# Reshaping a minibinder against a Mycoplasma replication protein

The surface this minibinder covers on its target, a putative plasmid replication protein from Mycoplasma, runs from a tryptophan near the N-terminus, across a loop flanked by tyrosines, to a patch of histidines and lysines. All structures and outcomes here are computed, and none has been checked by experiment.

Target sequence: MSWQTSKQKEWCVISYPGESEHLDWKERLSKLPFIVKVATIIHDKDLDKNGNLKKLHRHSILCFEKDVDYTTAKTIIKQIFNIELIQPVYSIKKYYQYFTHSNQPNKFQYNSSKIEHLNGFNITEYR

Starting binder, 82 residues: MKSLDELLTEEQKKEIVSEISKKFGIPEEFVRGLITDSDYEIFLDDMSEEEQEKFKEKVGAKSDEIFAAFFKKVDELLAKVS

Modelled complex:
Amino acid sequence: MSWQTSKQKEWCVISYPGESEHLDWKERLSKLPFIVKVATIIHDKDLDKNGNLKKLHRHSILCFEKDVDYTTAKTIIKQIFNIELIQPVYSIKKYYQYFTHSNQPNKFQYNSSKIEHLNGFNITEYR
Amino acid sequence: MKSLDELLTEEQKKEIVSEISKKFGIPEEFVRGLITDSDYEIFLDDMSEEEQEKFKEKVGAKSDEIFAAFFKKVDELLAKVS
């Protein structure tokens, strides 16, 4: 059995609402010919190292129905969020912790109620 | 399936990070984050806006090459362990 780390269901992206992010990104997501589960949160209260407010941004995890390679994931995610730089996610639970900064006590702590779950994303399905 | 962080030895992680970072001229912390499921936005806090834009432009322009090399190197090292 060979390992193939280039194909997987789970990917993440950072996008910029009010700038490059498509205004209709949720509609674009719903128009896909397949279902992509999404967990997403806007970070509007982050501070940089100097204490200045950082640019508003969105963190999203996308879970495809089947394994996809990097190029396919990038193409689909660019259509939704207009961002080319994406990352594979090997531990969803670990990455999900960054949404609220629960694993980064020195940063602003977002309430988990701010996380939107689309198309049936359910964190309890991931170990 | 275990995460890459759990599957790879510390020596293997250092090898991946060093090789990919040097080949593409990108920060070691970015490459390490791919293994550890860390959001790259975290390390951007230490960069100016200009530095962040240069980083995003460089990685975006070469993303297919960077990730192909990353996946290939990881797969090679995991095959040796199995």

Every change is in the binder, and each candidate is compared with the parent sequence, the best design so far.

## Leucine 7 to alanine, phenylalanine 30 to glutamine

Leu7, in the opening loop, rests on target Trp3, while Phe30 in helix 2 covers target Leu85. The candidate ranks far worse, with no reliable placement on the target. Both changes remove hydrophobic surface, and either could be responsible.

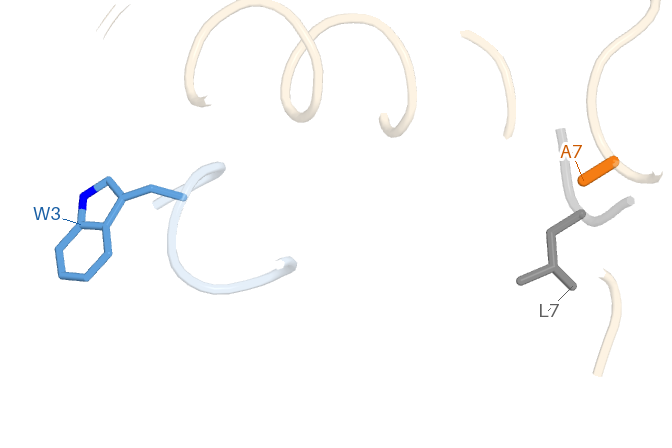
Leucine 7 to alanine beside target Trp3, with the old side chain gray, the new one orange and the target blue. Here and below, any dashes link polar atoms that lie close in one sampled model; only those that persist from model to model count as bonds in the text.

## Tyrosine 40 to valine, phenylalanine 71 to tyrosine

Tyr40 in helix 3 contacts target Ile14, Leu85 and Gln87; Phe71 in helix 4 sits among target Thr5, Ser6, Trp11, Tyr70 and Pro88. Predicted affinity decreases sharply, and no convincing complex emerges. Valine may be too short, or the added hydroxyl may crowd its neighbours.

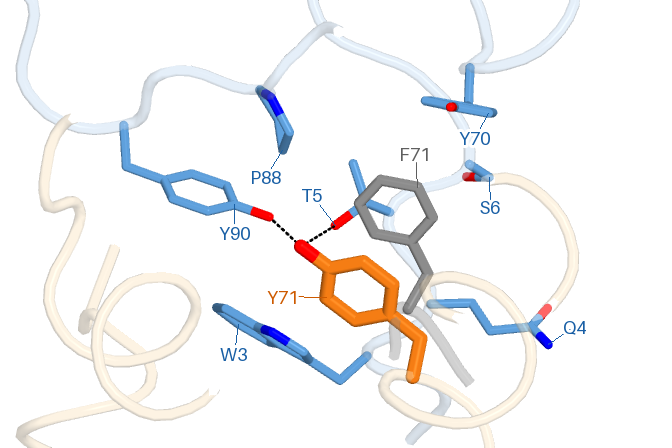
Phenylalanine 71 to tyrosine, near target Thr5, Tyr70 and Pro88.

## Lysine 56 to glutamate, phenylalanine 71 to methionine

In helix 4, Lys56 hydrogen-bonds to target Tyr16, and Phe71 meets target Tyr70 and Pro88. This candidate is expected to be a much weaker binder. Its docking is uncertain, and the charge reversal cannot be separated from the loss of the ring.

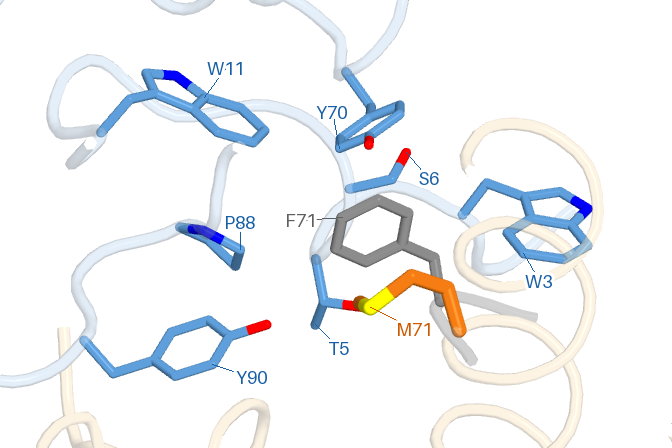
Phenylalanine 71 to methionine, among target Trp11, Tyr70 and Pro88.

## Glutamate 41 to proline

Glu41 in helix 3 forms a salt bridge with target Lys54 and lies against target His57 and His59. Computed binding goes down steeply, leaving no trustworthy arrangement. Proline removes both the charge and a backbone amide hydrogen, so it may disturb the helix as well as the ion pair.

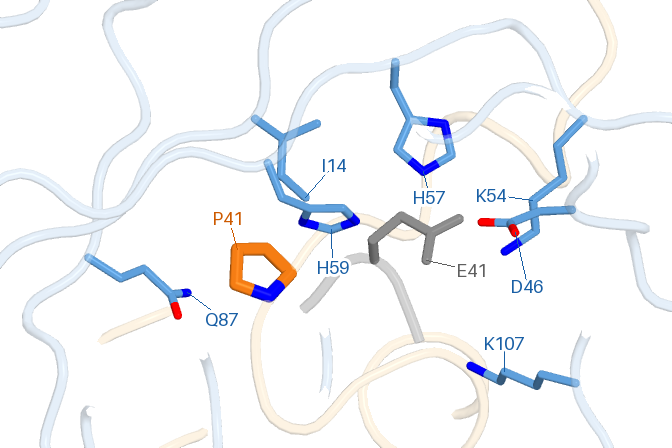
Glutamate 41 to proline, facing target Lys54, His57 and His59.

## Aspartate 37 to glycine, isoleucine 42 to aspartate

Loop residue Asp37 hydrogen-bonds to the backbone of target Tyr90 and Ser91, while Ile42 in helix 3 touches target Tyr98 and Gln104. The pair is far inferior by the score and cannot be placed with confidence. Glycine may loosen the loop, and aspartate probably suits an aromatic neighbour poorly.

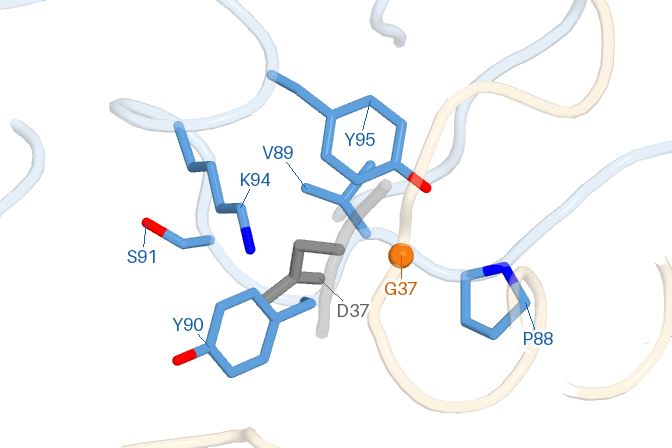
Aspartate 37 to glycine, beside target Tyr90 and Ser91.

## Phenylalanine 30 to tyrosine

Phe30, which leans on target Leu85, gains a hydroxyl. The candidate ranks far worse, and its binding mode is unresolved. The ring may sit where a polar tip is unwelcome, though its contact alone does not explain so large a loss.

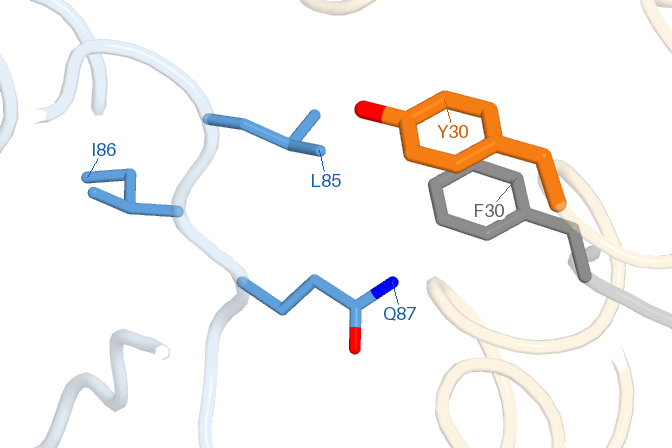
Phenylalanine 30 to tyrosine, near target Leu85, Ile86 and Gln87.

## Glutamine 12 to asparagine, glutamate 57 to lysine

Neither Gln12 in helix 1 nor Glu57 in helix 4 touches the target consistently. Predicted affinity increases, and both changes enter the parent sequence. The new residues also lack steady contacts, but binder Asp37 now meets target Tyr95 and binder Asp75 meets target Trp3, while binder Phe71 loses target Trp11. The benefit is presumably indirect and cannot be assigned to either change.

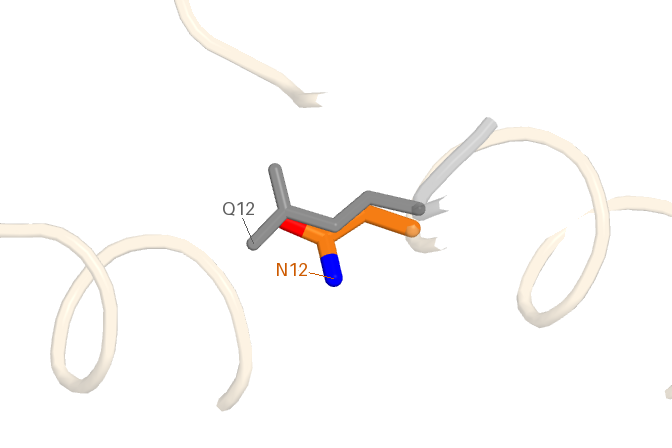
Glutamine 12 to asparagine, with no target residue near enough to draw.

## Leucine 34 to asparagine, aspartate 75 to proline

Leu34 in helix 2 rests against target Gln87. Asp75 in helix 4 touches target Trp3 and Gln4 and hydrogen-bonds to the side chain and backbone of target Thr5. Computed binding goes down heavily, with no dependable complex. Proline probably distorts the helix, although the polar asparagine could contribute.

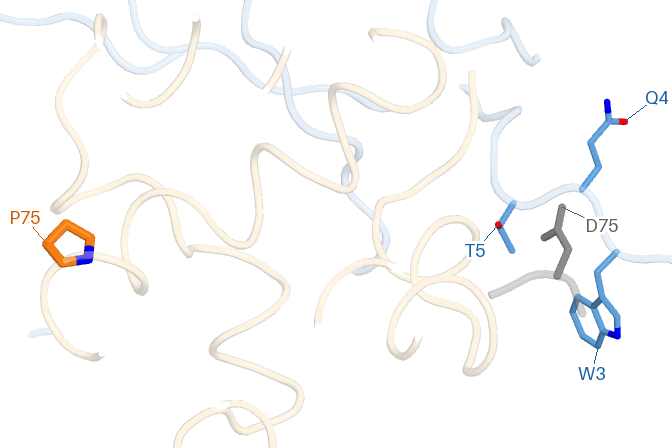
Aspartate 75 to proline, overlaid on the parent's pose by target Trp3, Gln4 and Thr5.

## Aspartate 37 to glutamate

Asp37 holds the backbone of target Tyr90 and Ser91 and touches target Tyr95. With the longer acid, the design is expected to be a far weaker binder. Glu37 keeps the hydrogen bonds but leaves Tyr95, and distant contacts with target Trp3 and Thr5 are lost. The extra methylene may push the binder out of register.

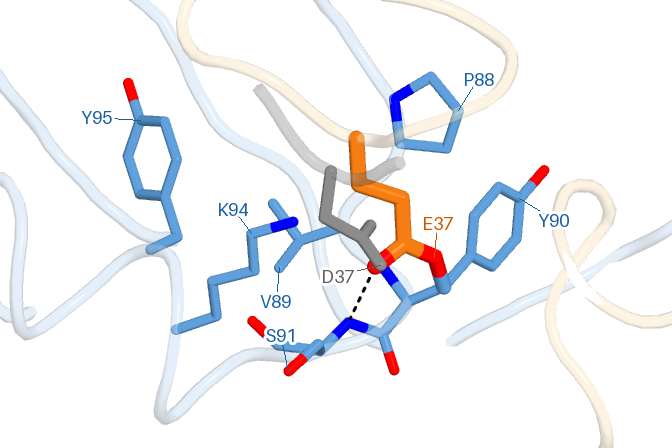
Aspartate 37 to glutamate, against target Tyr90, Ser91 and Tyr95.

## Serine 3 to leucine

Ser3 in the opening loop only grazes target Tyr90. The ranking is essentially unchanged, so the parent sequence stays. Leu3 reaches target Ser91 and binder Lys2 reaches target Tyr90, but this peripheral packing seems to add little.

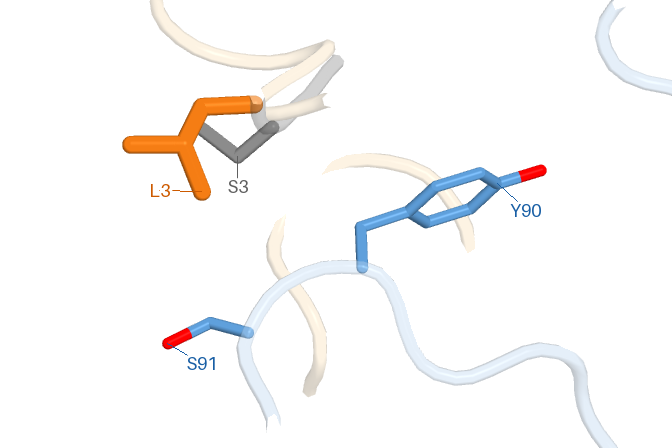
Serine 3 to leucine, next to target Tyr90 and Ser91.

## Phenylalanine 71 to valine

Phe71 spans target Thr5, Ser6, Tyr70 and Pro88. Predicted affinity decreases greatly, and the binder finds no clear seat. This change isolates position 71, suggesting that a small branched side chain cannot fill the ring's space.

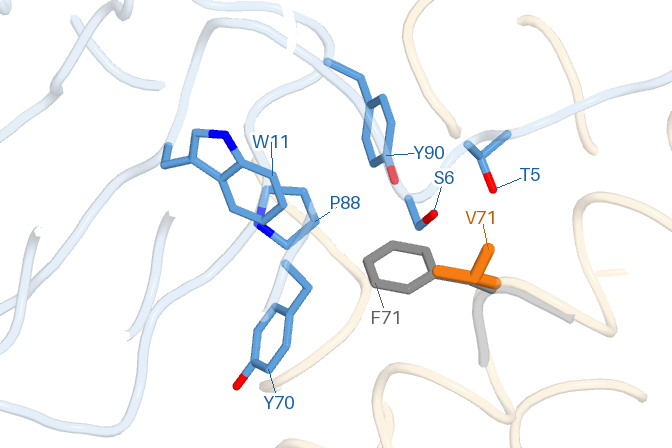
Phenylalanine 71 to valine, overlaid on the parent's pose near target Tyr70 and Pro88.

## Aspartate 75 to serine

Asp75 hydrogen-bonds to target Thr5 beside target Trp3 and Gln4. Serine is far inferior by the score, and its placement is unreliable. Shorter and uncharged, it probably cannot reproduce the carboxylate's bonds.

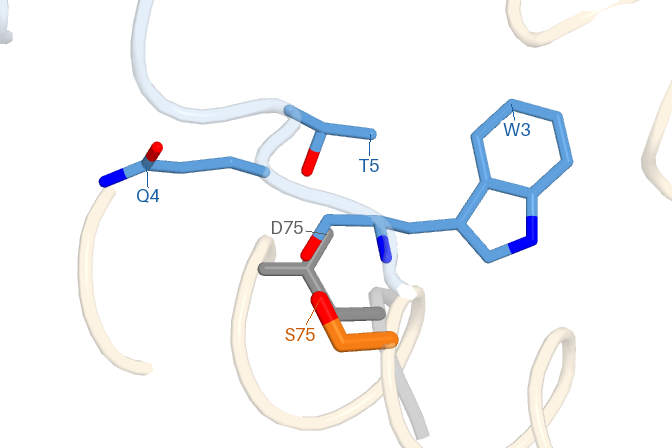
Aspartate 75 to serine, overlaid on the parent's pose beside target Trp3, Gln4 and Thr5.

## Leucine 34 to phenylalanine, phenylalanine 71 to asparagine

Leu34 meets target Gln87, and Phe71 lies against target Tyr70 and Pro88. Together the changes rank far worse, without a credible docking. Extra bulk at 34 and lost hydrophobic packing at 71 are both plausible causes.

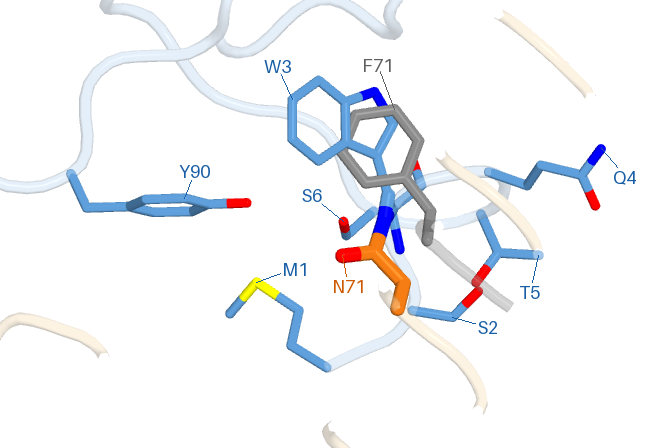
Phenylalanine 71 to asparagine, with target Trp3, Thr5, Ser6 and Tyr90.

## Phenylalanine 30 to histidine

In the current parent sequence, Phe30 only brushes target Leu85. Computed binding goes down sharply, and the complex is poorly defined. As with tyrosine, a more polar ring is costly, which hints that Phe30 supports the binder's own fold.

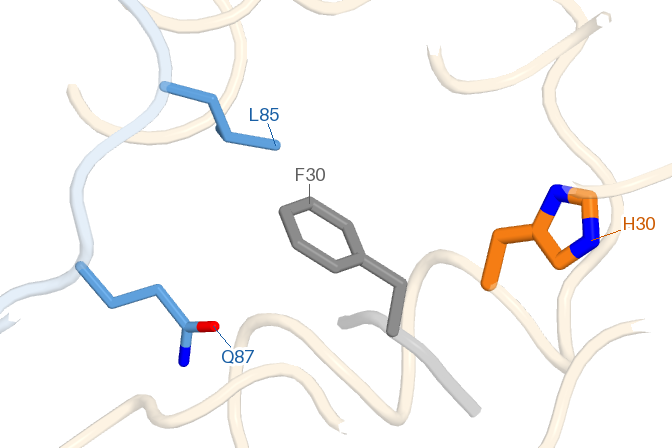
Phenylalanine 30 to histidine, overlaid on the parent's pose by target Leu85 and Gln87.

## Glutamate 41 to aspartate

Glu41 pairs with target Lys54 and Lys107, touches target Ile14 and His59, and lies near the like-charged target Asp46. Predicted affinity holds about level, and the change is not kept. Asp41 loses the Lys107 bridge but retains the rest, so pairing with Lys54 may suffice.

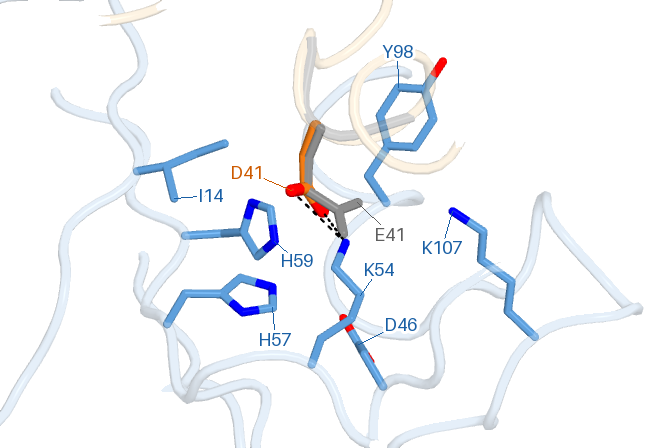
Glutamate 41 to aspartate, among target Asp46, Lys54, His59 and Lys107.

## Aspartate 75 to glutamate

Asp75, the partner of target Thr5, is lengthened with its charge intact. The result is expected to be a much weaker binder, and no firm pose emerges. Together with serine, this suggests that the carboxylate's exact reach matters.

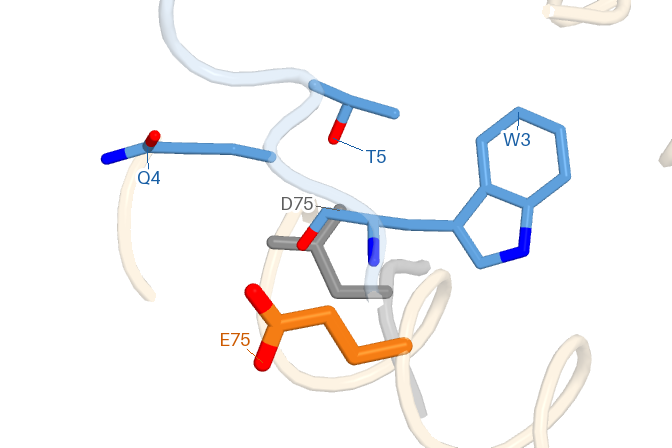
Aspartate 75 to glutamate, overlaid on the parent's pose at target Trp3, Gln4 and Thr5.

## Leucine 78 to lysine

Leu78 in helix 4 lies against target Trp3 and makes a backbone hydrogen bond to it. The candidate ranks worse. Lys78 has no lasting target contact, and contacts rearrange around target Gln87, Tyr90 and Lys94. Lysine probably prefers solvent, letting the binder shift.

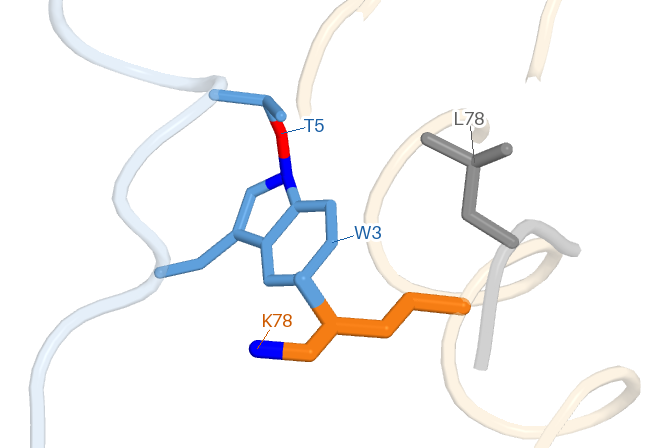
Leucine 78 to lysine, near target Trp3 and Thr5.

## Leucine 4 to serine

Leu4 in the opening loop covers target Tyr90. Predicted affinity decreases steeply, and the binder's position becomes uncertain. A small polar residue likely cannot replace leucine against that ring.

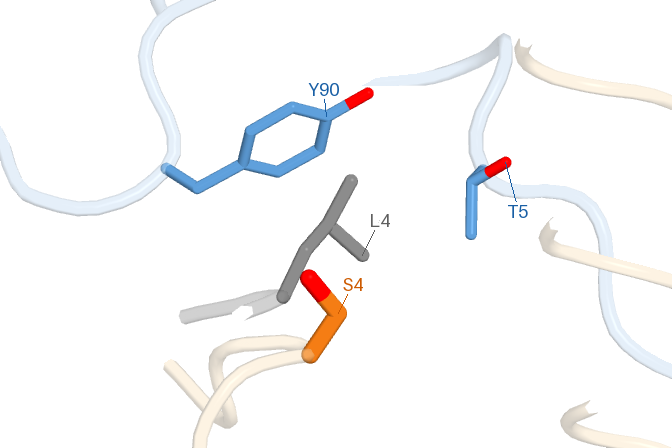
Leucine 4 to serine, overlaid on the parent's pose near target Thr5 and Tyr90.

## Aspartate 39 to proline

Asp39, in the loop just before helix 3, touches target Ile14 and Tyr98 and hydrogen-bonds to target His59. Computed binding goes up, and the change is carried forward. Pro39 nestles against target His59, Tyr95 and Tyr98, while binder Asp5 regains its salt bridge with target Lys94. Proline's nonpolar ring probably suits these aromatics and may also stiffen the loop.

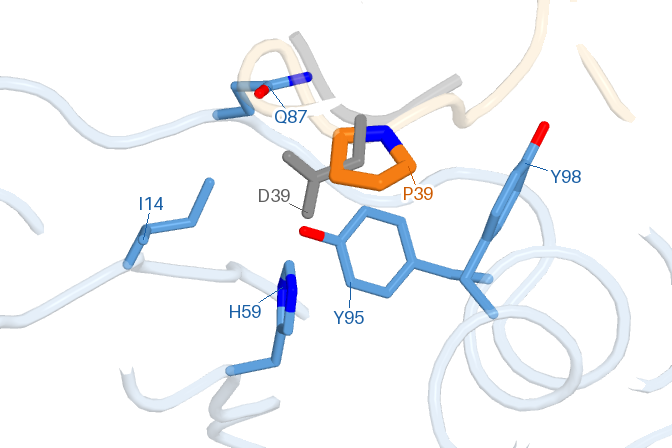
Aspartate 39 to proline, beside target His59, Tyr95 and Tyr98.

## What the predictions favor

The best design combines glutamine 12 to asparagine, glutamate 57 to lysine and aspartate 39 to proline. It ranks far better than the start, with a confidently predicted interface.

Final sequence: MKSLDELLTEENKKEIVSEISKKFGIPEEFVRGLITDSPYEIFLDDMSEEEQEKFKKKVGAKSDEIFAAFFKKVDELLAKVS

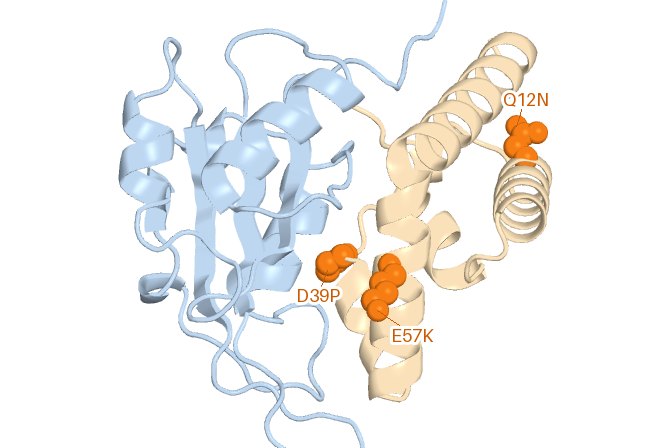
The final complex, with the target pale blue, the binder pale orange and the changed side chains as orange spheres.

The predictions favor nonpolar packing along this surface: binder Leu4 on target Tyr90, binder Leu78 on target Trp3, and binder Phe71 against target Tyr70 and Pro88. They prefer phenylalanine at binder position 30, and proline at 39 among the target's aromatic rings. Binder Leu7, Leu34, Tyr40 and Ile42 also line the interface, but were changed only alongside other residues, so their individual importance is unknown.

The polar anchors appear to need a precise length: aspartate at binder position 37 for the backbone of target Tyr90 and Ser91, and at 75 for target Thr5. Binder position 41, facing target Lys54, accepts either acid. In the binder, the predictions argue against lengthening either anchoring aspartate, shrinking Phe71 or Asp75, placing polar residues at 4, 30 or 78, and putting proline within the contacting helices.